Reading the interface of a minibinder for a prolyl isomerase

The target is a peptidyl-prolyl cis-trans isomerase, an enzyme that speeds rotation about the peptide bond preceding proline.

Target sequence: MTSAILNTNMGNITIEFFDEQAPNTVANFIKLAKADFYNGVKFHRVIKGFMVQGGDPLTKDDAKINLWGTGGPGYSFADEIHKDNKNDIGTIAMANSGPNTNGSQFFINTASNNFLDGKHTVFGKVVSGMEVITKIENTPTGTSDRPLTPVVIESITFK

Starting binder, 87 residues: MIDLSDLELDFEKEEDGSYIVRVKRKGEEEEYLVIFGPGELKIFLKGKLVRNLSTDFFEGYSEEEKEELLKKAAKQLVLNQIKEEEQ

Computed backbone of the complex, before any changes:
Amino acid sequence: MTSAILNTNMGNITIEFFDEQAPNTVANFIKLAKADFYNGVKFHRVIKGFMVQGGDPLTKDDAKINLWGTGGPGYSFADEIHKDNKNDIGTIAMANSGPNTNGSQFFINTASNNFLDGKHTVFGKVVSGMEVITKIENTPTGTSDRPLTPVVIESITFK
Amino acid sequence: MIDLSDLELDFEKEEDGSYIVRVKRKGEEEEYLVIFGPGELKIFLKGKLVRNLSTDFFEGYSEEEKEELLKKAAKQLVLNQIKEEEQ
Repeated sequence: MTSAILNTNMGNITIEFFDEQAPNTVANFIKLAKADFYNGVKFHRVIKGFMVQGGDPLTKDDAKINLWGTGGPGYSFADEIHKDNKNDIGTIAMANSGPNTNGSQFFINTASNNFLDGKHTVFGKVVSGMEVITKIENTPTGTSDRPLTPVVIESITFK
Repeated sequence: MIDLSDLELDFEKEEDGSYIVRVKRKGEEEEYLVIFGPGELKIFLKGKLVRNLSTDFFEGYSEEEKEELLKKAAKQLVLNQIKEEEQ
């Protein structure tokens, strides 16, 4: 299994990927990460008791704050809903706008959100740094569930 | 420990296009009212707002898919709320 470390300004999060179960989704995430696509991307939507969402490249630009949540990598790809696709606490899954609209945005589940299991590809799990996720989840938020103090992915490193 | 099998629900589509799911523990009278509106959902207990989520997670589905999805979501969200309140 491939692993990555999300190095954030609130601490480091280690994700173990489900390479076998969601191979295209994992490959897409790794490709974007290795191209520095996520460097400077914010967790722009934080909902306590639900999930923390990031991966929108528009969030690198504060002047585009009204567009945050609408961005992606310029393409879409198919869902990979597998038999073990469970939006359990600590899993990472793809955000989307309907079937087969995966791009770059993702969320980390901070609760059991299994009503999402048929609709959102789960492509990994947090194996270290769940306390960092909890810290992010509890950050004060304002309009559109946006953290008042930015939570930023500074880099992604691979093990 | 409480789980989904301890909950029962009633689903209603309103004239204004919103959806209401009433969720309660079996054998109890108090119910959670889960209201799904455009881009948000609200959970009430005894007329008081206990949770408000801004979310588009329920968009992009057919009307057939929506009823099943909203029932599952309401049940799980209420279960999460109860567990948080009892900890």

The site on the target includes strand residues Arg45, Ile47, Phe50 and Asp145, helical residues Phe115 and Leu116, and loops bearing Lys48, Gly98, Pro99, Ser112 and Lys119. The binder meets it with a strand, a loop and a helix. All structures and binding changes here are computed predictions, not observations. Each mutant is built on, and compared with, the best binder so far, called the incumbent.

What does Arg51Lys/Leu53Met do in the binder's strand? The pair is computed to be favorable and becomes the incumbent. Lys51 keeps arginine's hydrogen bond to the backbone of target Lys48, while flexible Met53 reaches target Phe50 as well as the Ile47 that leucine touched. Binder Ser54 gains hydrogen bonds to target Asp145, and binder Phe57 trades several contacts for one with target Phe115. Neither mutation can be credited alone.

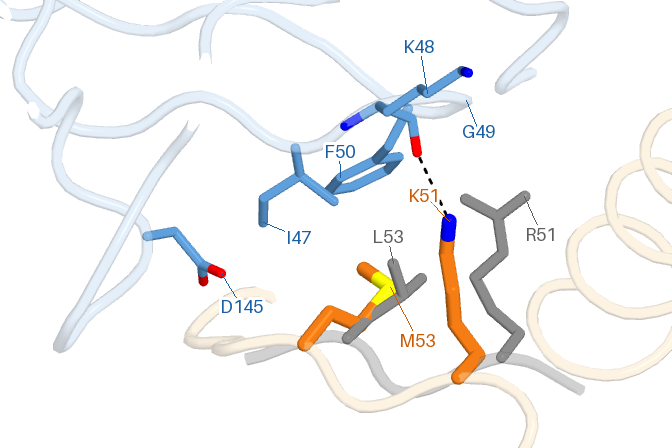
Arg51Lys/Leu53Met near target Ile47, Lys48 and Phe50, with old side chains gray, new ones orange and target residues blue. Each close-up shows one of several predicted models, with close polar atoms joined by dashes; only those that persist from model to model count as bonds in the text.

How does Tyr61Trp fare in the loop? It is computed to be roughly neutral, so the incumbent stays. Tyrosine rests against target Lys119, and the larger indole also covers target Gly98 and Pro99, yet the extra contact brings no clear predicted gain.

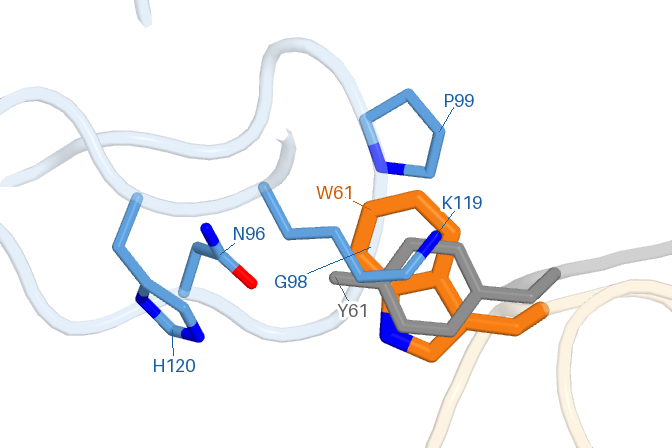
Tyr61Trp beside target Gly98, Pro99 and Lys119.

What about Phe57Glu, in the same loop? This mutation is computed to be favorable and is kept. Phenylalanine lay against target Phe50, Phe115 and Leu116. Glutamate still touches Phe50 and Leu116 and adds a salt bridge to target Arg45, while binder Phe58 picks up Phe115. The spot seems to suit a side chain with a nonpolar stem and a charged tip.

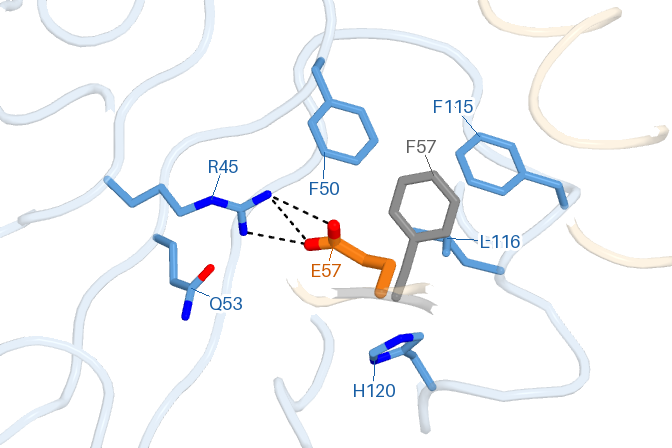
Phe57Glu among target Arg45, Phe50, Phe115 and Leu116.

Does Glu59Ser make a difference? Computed binding is essentially unchanged, and the mutant is set aside. This loop glutamate only grazes target Ser97 and Gly98, and serine makes no lasting contact, so little appears to be at stake.

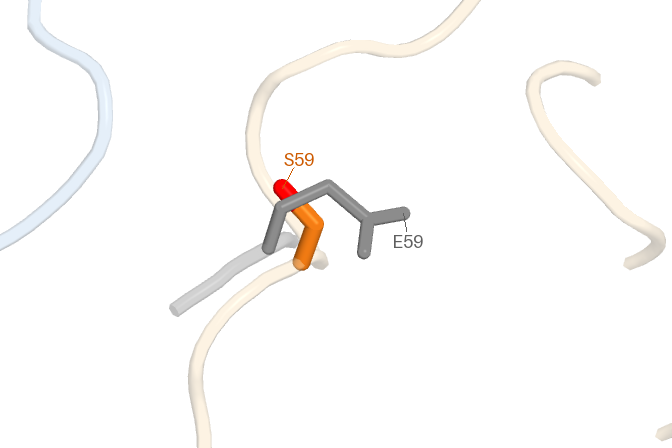
Glu59Ser, with no target residue near enough to draw.

And Glu59Ser/Tyr61Trp together? The combination is computed to be favorable, and both are carried forward. Ser59 again stays clear of the target, Trp61 again spreads across target Gly98, Pro99 and Lys119, and binder Asp56 now packs against target Arg45. The contacts do not show why two individually neutral mutations help together, and Trp61 was previously tried before Glu57 was present.

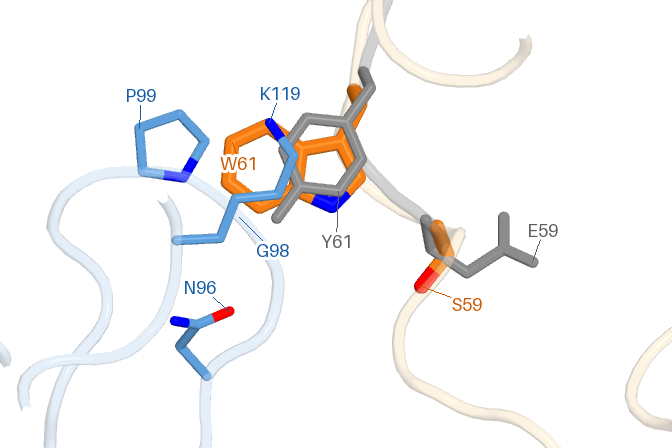
Glu59Ser/Tyr61Trp with target Gly98, Pro99 and Lys119.

What follows from Glu57Asp? It is computed to be strongly unfavorable, and Glu57 stays. Aspartate has the same charge but loses the bridge to target Arg45 and the packing on target Phe50 and Leu116, merely brushing target Asn96 and Ser97 in a shifted pose. Being one methylene shorter, it probably lacks both the reach and the nonpolar surface.

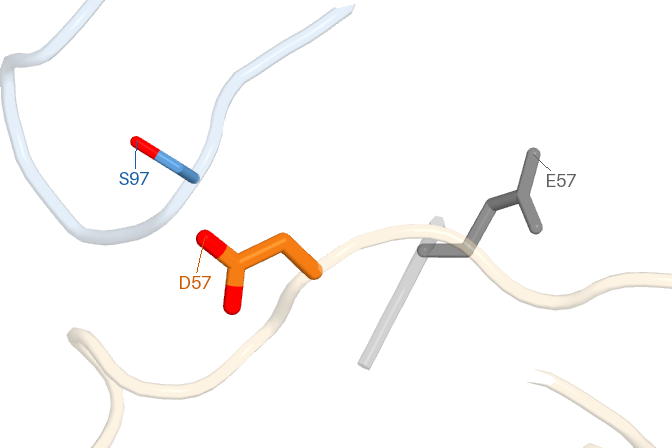
Glu57Asp near target Ser97, with the old binder laid onto the new pose.

What of Ser54Gln/Asp56Ser/Gln76Asn, spanning strand, loop and helix? The set is computed to be highly unfavorable and is dropped. In the incumbent, Ser54 hydrogen-bonds to target Arg45 and Asp145, Asp56 forms a salt bridge with Arg45, and Gln76 touches target Ser112 and Phe115. The mutant has no reliable predicted placement, so the loss cannot be traced to one mutation.

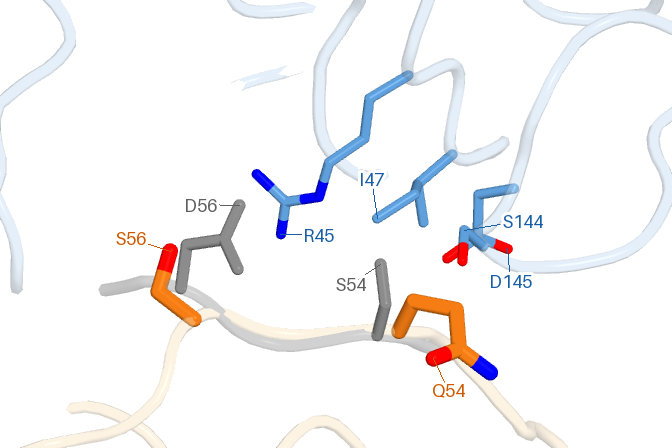
Ser54Gln and Asp56Ser near target Arg45 and Asp145, with the mutant laid onto the incumbent's pose.

How does the helix respond to Leu77Lys? The computed effect is sharply unfavorable, and leucine remains. Leu77 packs against target Phe115, whereas the lysine mutant cannot be positioned with confidence. Burying a charge at this nonpolar contact is a plausible cost.

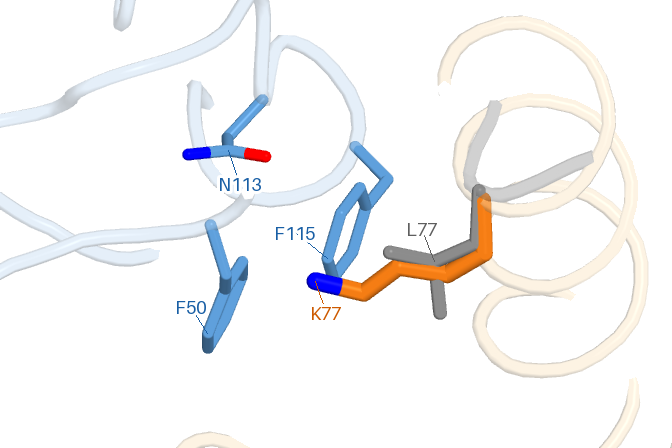
Leu77Lys near target Phe50 and Phe115, with the mutant laid onto the incumbent's pose.

And Leu77Ile? This one is computed to be favorable, giving a new incumbent. Isoleucine preserves the hydrophobic contact with target Phe115. Binder Trp61 moves from target Gly98 and Pro99 toward Phe115, and binder Ser54 loses its backbone bond to target Asp145. The branched shape may fit better, though these exchanges do not clearly explain the gain.

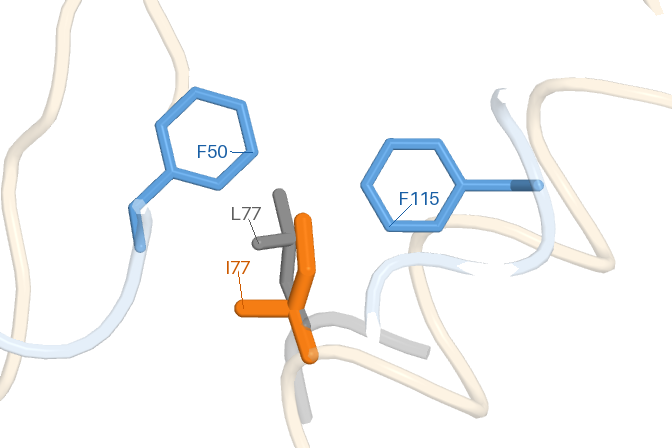
Leu77Ile beside target Phe50 and Phe115.

What happens with Leu70Met, also in the helix? It is computed to be unfavorable and is not adopted. Neither side chain steadily touches the target, so the effect is presumably indirect. Binder Trp61 returns to target Gly98 and Pro99 and Ser54 regains its backbone bond, but binder Phe58 and Trp61 leave target Phe115, and binder Glu65 loses its salt bridge to target Lys119.

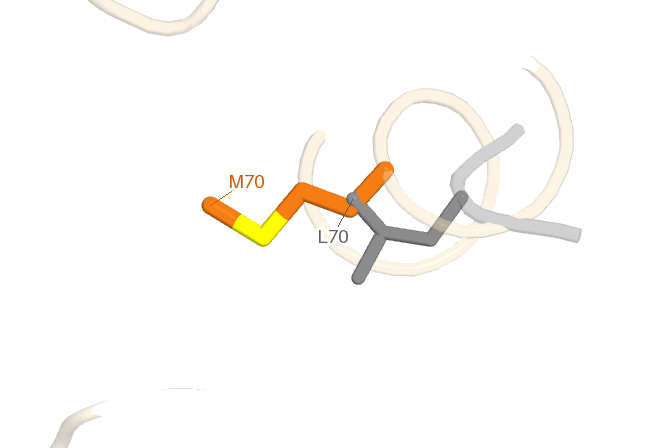
Leu70Met, with no target residue close enough to show.

Where does Met53Ala lead? The mutation is computed to be very unfavorable, so methionine is retained. Met53 lies against target Phe50, and with alanine no convincing complex emerges. A lone methyl group is probably too small to cover that hydrophobic surface.

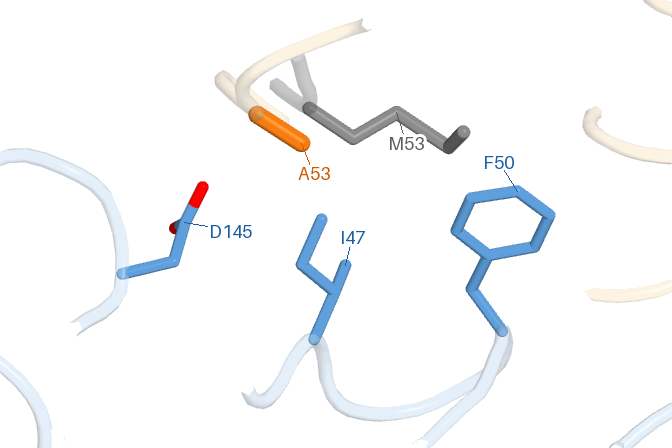
Met53Ala near target Ile47, Phe50 and Asp145.

How does Lys72Val/Asn80Ser/Glu84Trp play out along the helix? Together they are computed to be strongly unfavorable and are discarded. In the incumbent, Lys72 skims target Phe115, Asn80 touches target Ala111 and hydrogen-bonds to the backbone of target Ser112, and Glu84 pairs with target Lys48. The mutant's binding mode is uncertain. Lost polar contacts may contribute, but no single mutation is isolated.

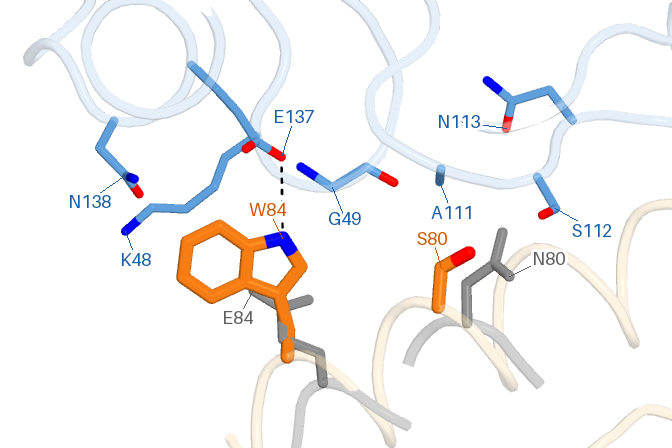
Asn80Ser and Glu84Trp near target Lys48, Ala111 and Ser112.

What does Asp56Ala do in the loop? A large unfavorable change is computed, and aspartate stays. Asp56 both packs against target Arg45 and forms a salt bridge with it, while alanine hardly reaches it. This suggests that the charge pair matters even with binder Glu57 alongside.

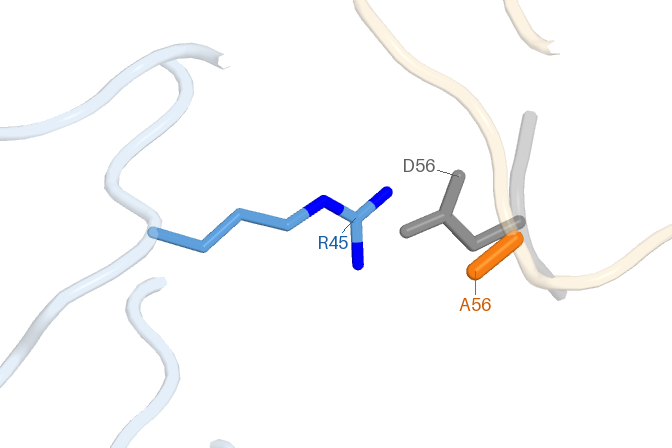
Asp56Ala beside target Arg45.

And Asp56Pro? It too is computed to be highly unfavorable and is rejected, with no dependable pose. Like alanine, proline cannot pair with target Arg45. Its ring may also strain the loop, although the missing carboxylate could account for both results.

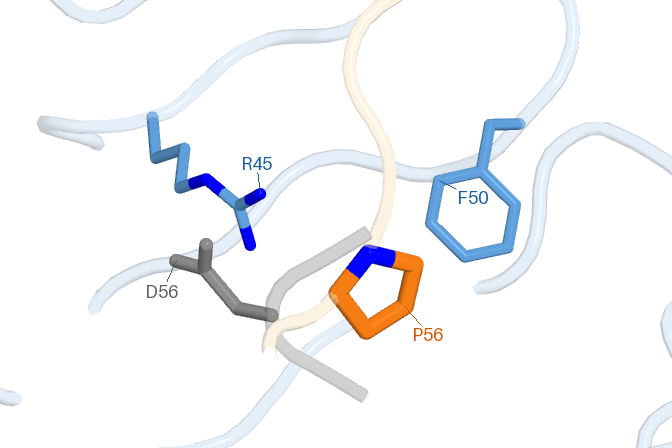
Asp56Pro near target Arg45 and Phe50.

What comes of Glu57Gly? The computed result is severely unfavorable, leaving the incumbent in place. Glycine has no side chain to bridge to target Arg45 or cover target Phe50 and Leu116, and the mutant's placement is unresolved. Since phenylalanine and glutamate both fare better than aspartate or glycine, sufficient size looks essential here.

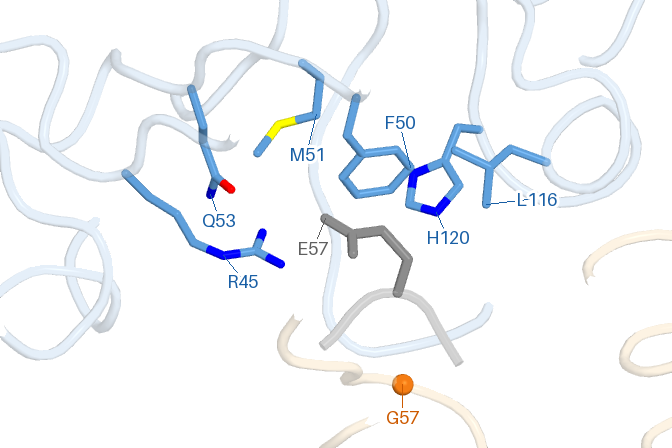
Glu57Gly near target Arg45, Phe50 and Leu116, with the mutant laid onto the incumbent's pose.

What about Ser62Glu/Leu70Met/Gln81Ile, in the loop and helix? The trio is computed to be favorable and is kept. None of these positions steadily contacts the target, before or after. Binder Trp61 settles on target Gly98 and Pro99 and Ser54 recovers its backbone bond to target Asp145, while binder Phe58, Trp61 and Ile77 lose touch with target Phe115. The contacts leave the gain unexplained. Leu70Met was computed to be unfavorable alone, so its companions evidently matter, though their separate roles are unknown.

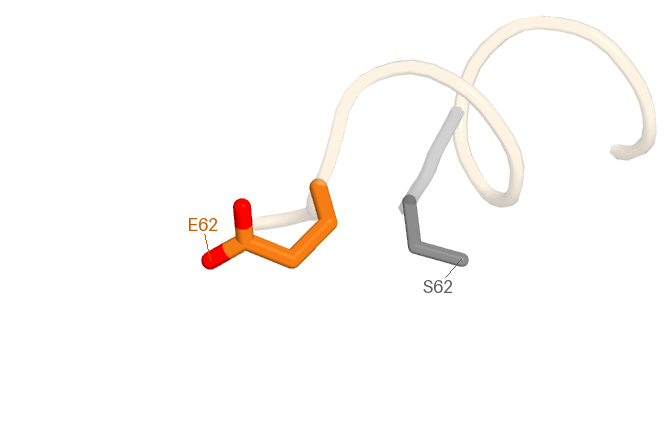
Ser62Glu, with no target residue within drawing range.

This mutant is the best overall, with a confidently modelled interface and predicted binding far better than the starting binder's. It carries Arg51Lys/Leu53Met/Phe57Glu/Glu59Ser/Tyr61Trp/Ser62Glu/Leu70Met/Leu77Ile/Gln81Ile.

Final sequence: MIDLSDLELDFEKEEDGSYIVRVKRKGEEEEYLVIFGPGELKIFLKGKLVKNMSTDEFSGWEEEEKEELMKKAAKQIVLNIIKEEEQ

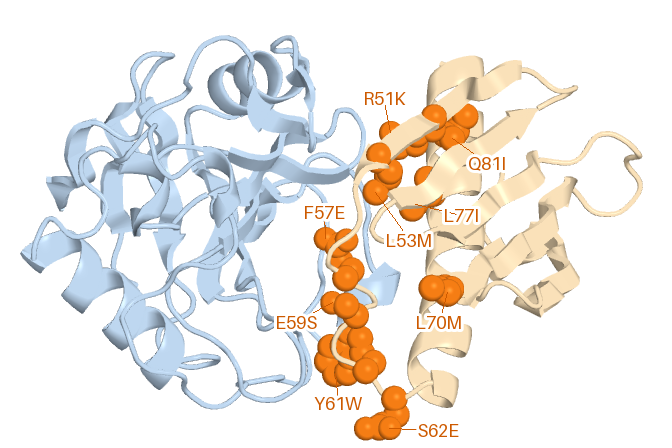
The final complex, target pale blue and binder pale orange, with side chains that differ from the start as orange spheres.

The predictions favor a binder that surrounds target Arg45 with aspartate at 56 and glutamate at 57, the latter long enough also to touch target Phe50 and Leu116. They favor a sizable hydrophobic residue at 53, such as methionine, over target Ile47 and Phe50, and a nonpolar one at 77, preferably isoleucine, although its direct contact does not persist. Trp61 spans target Gly98, Pro99 and Lys119, but its predicted benefit appears only in combination.

Other contacts in the best design are less individually tested. Binder Leu69, Lys72, Ala73 and Gln76 pack around target Phe115, binder Ser54 bonds to target Arg45 and Asp145, binder Glu65 pairs with target Lys119, and binder Lys51 and Asn80 bond to the target backbone. The predictions argue against shortening 53 or 57, removing the acid at 56, placing lysine at 77, or replacing several polar contact residues at once.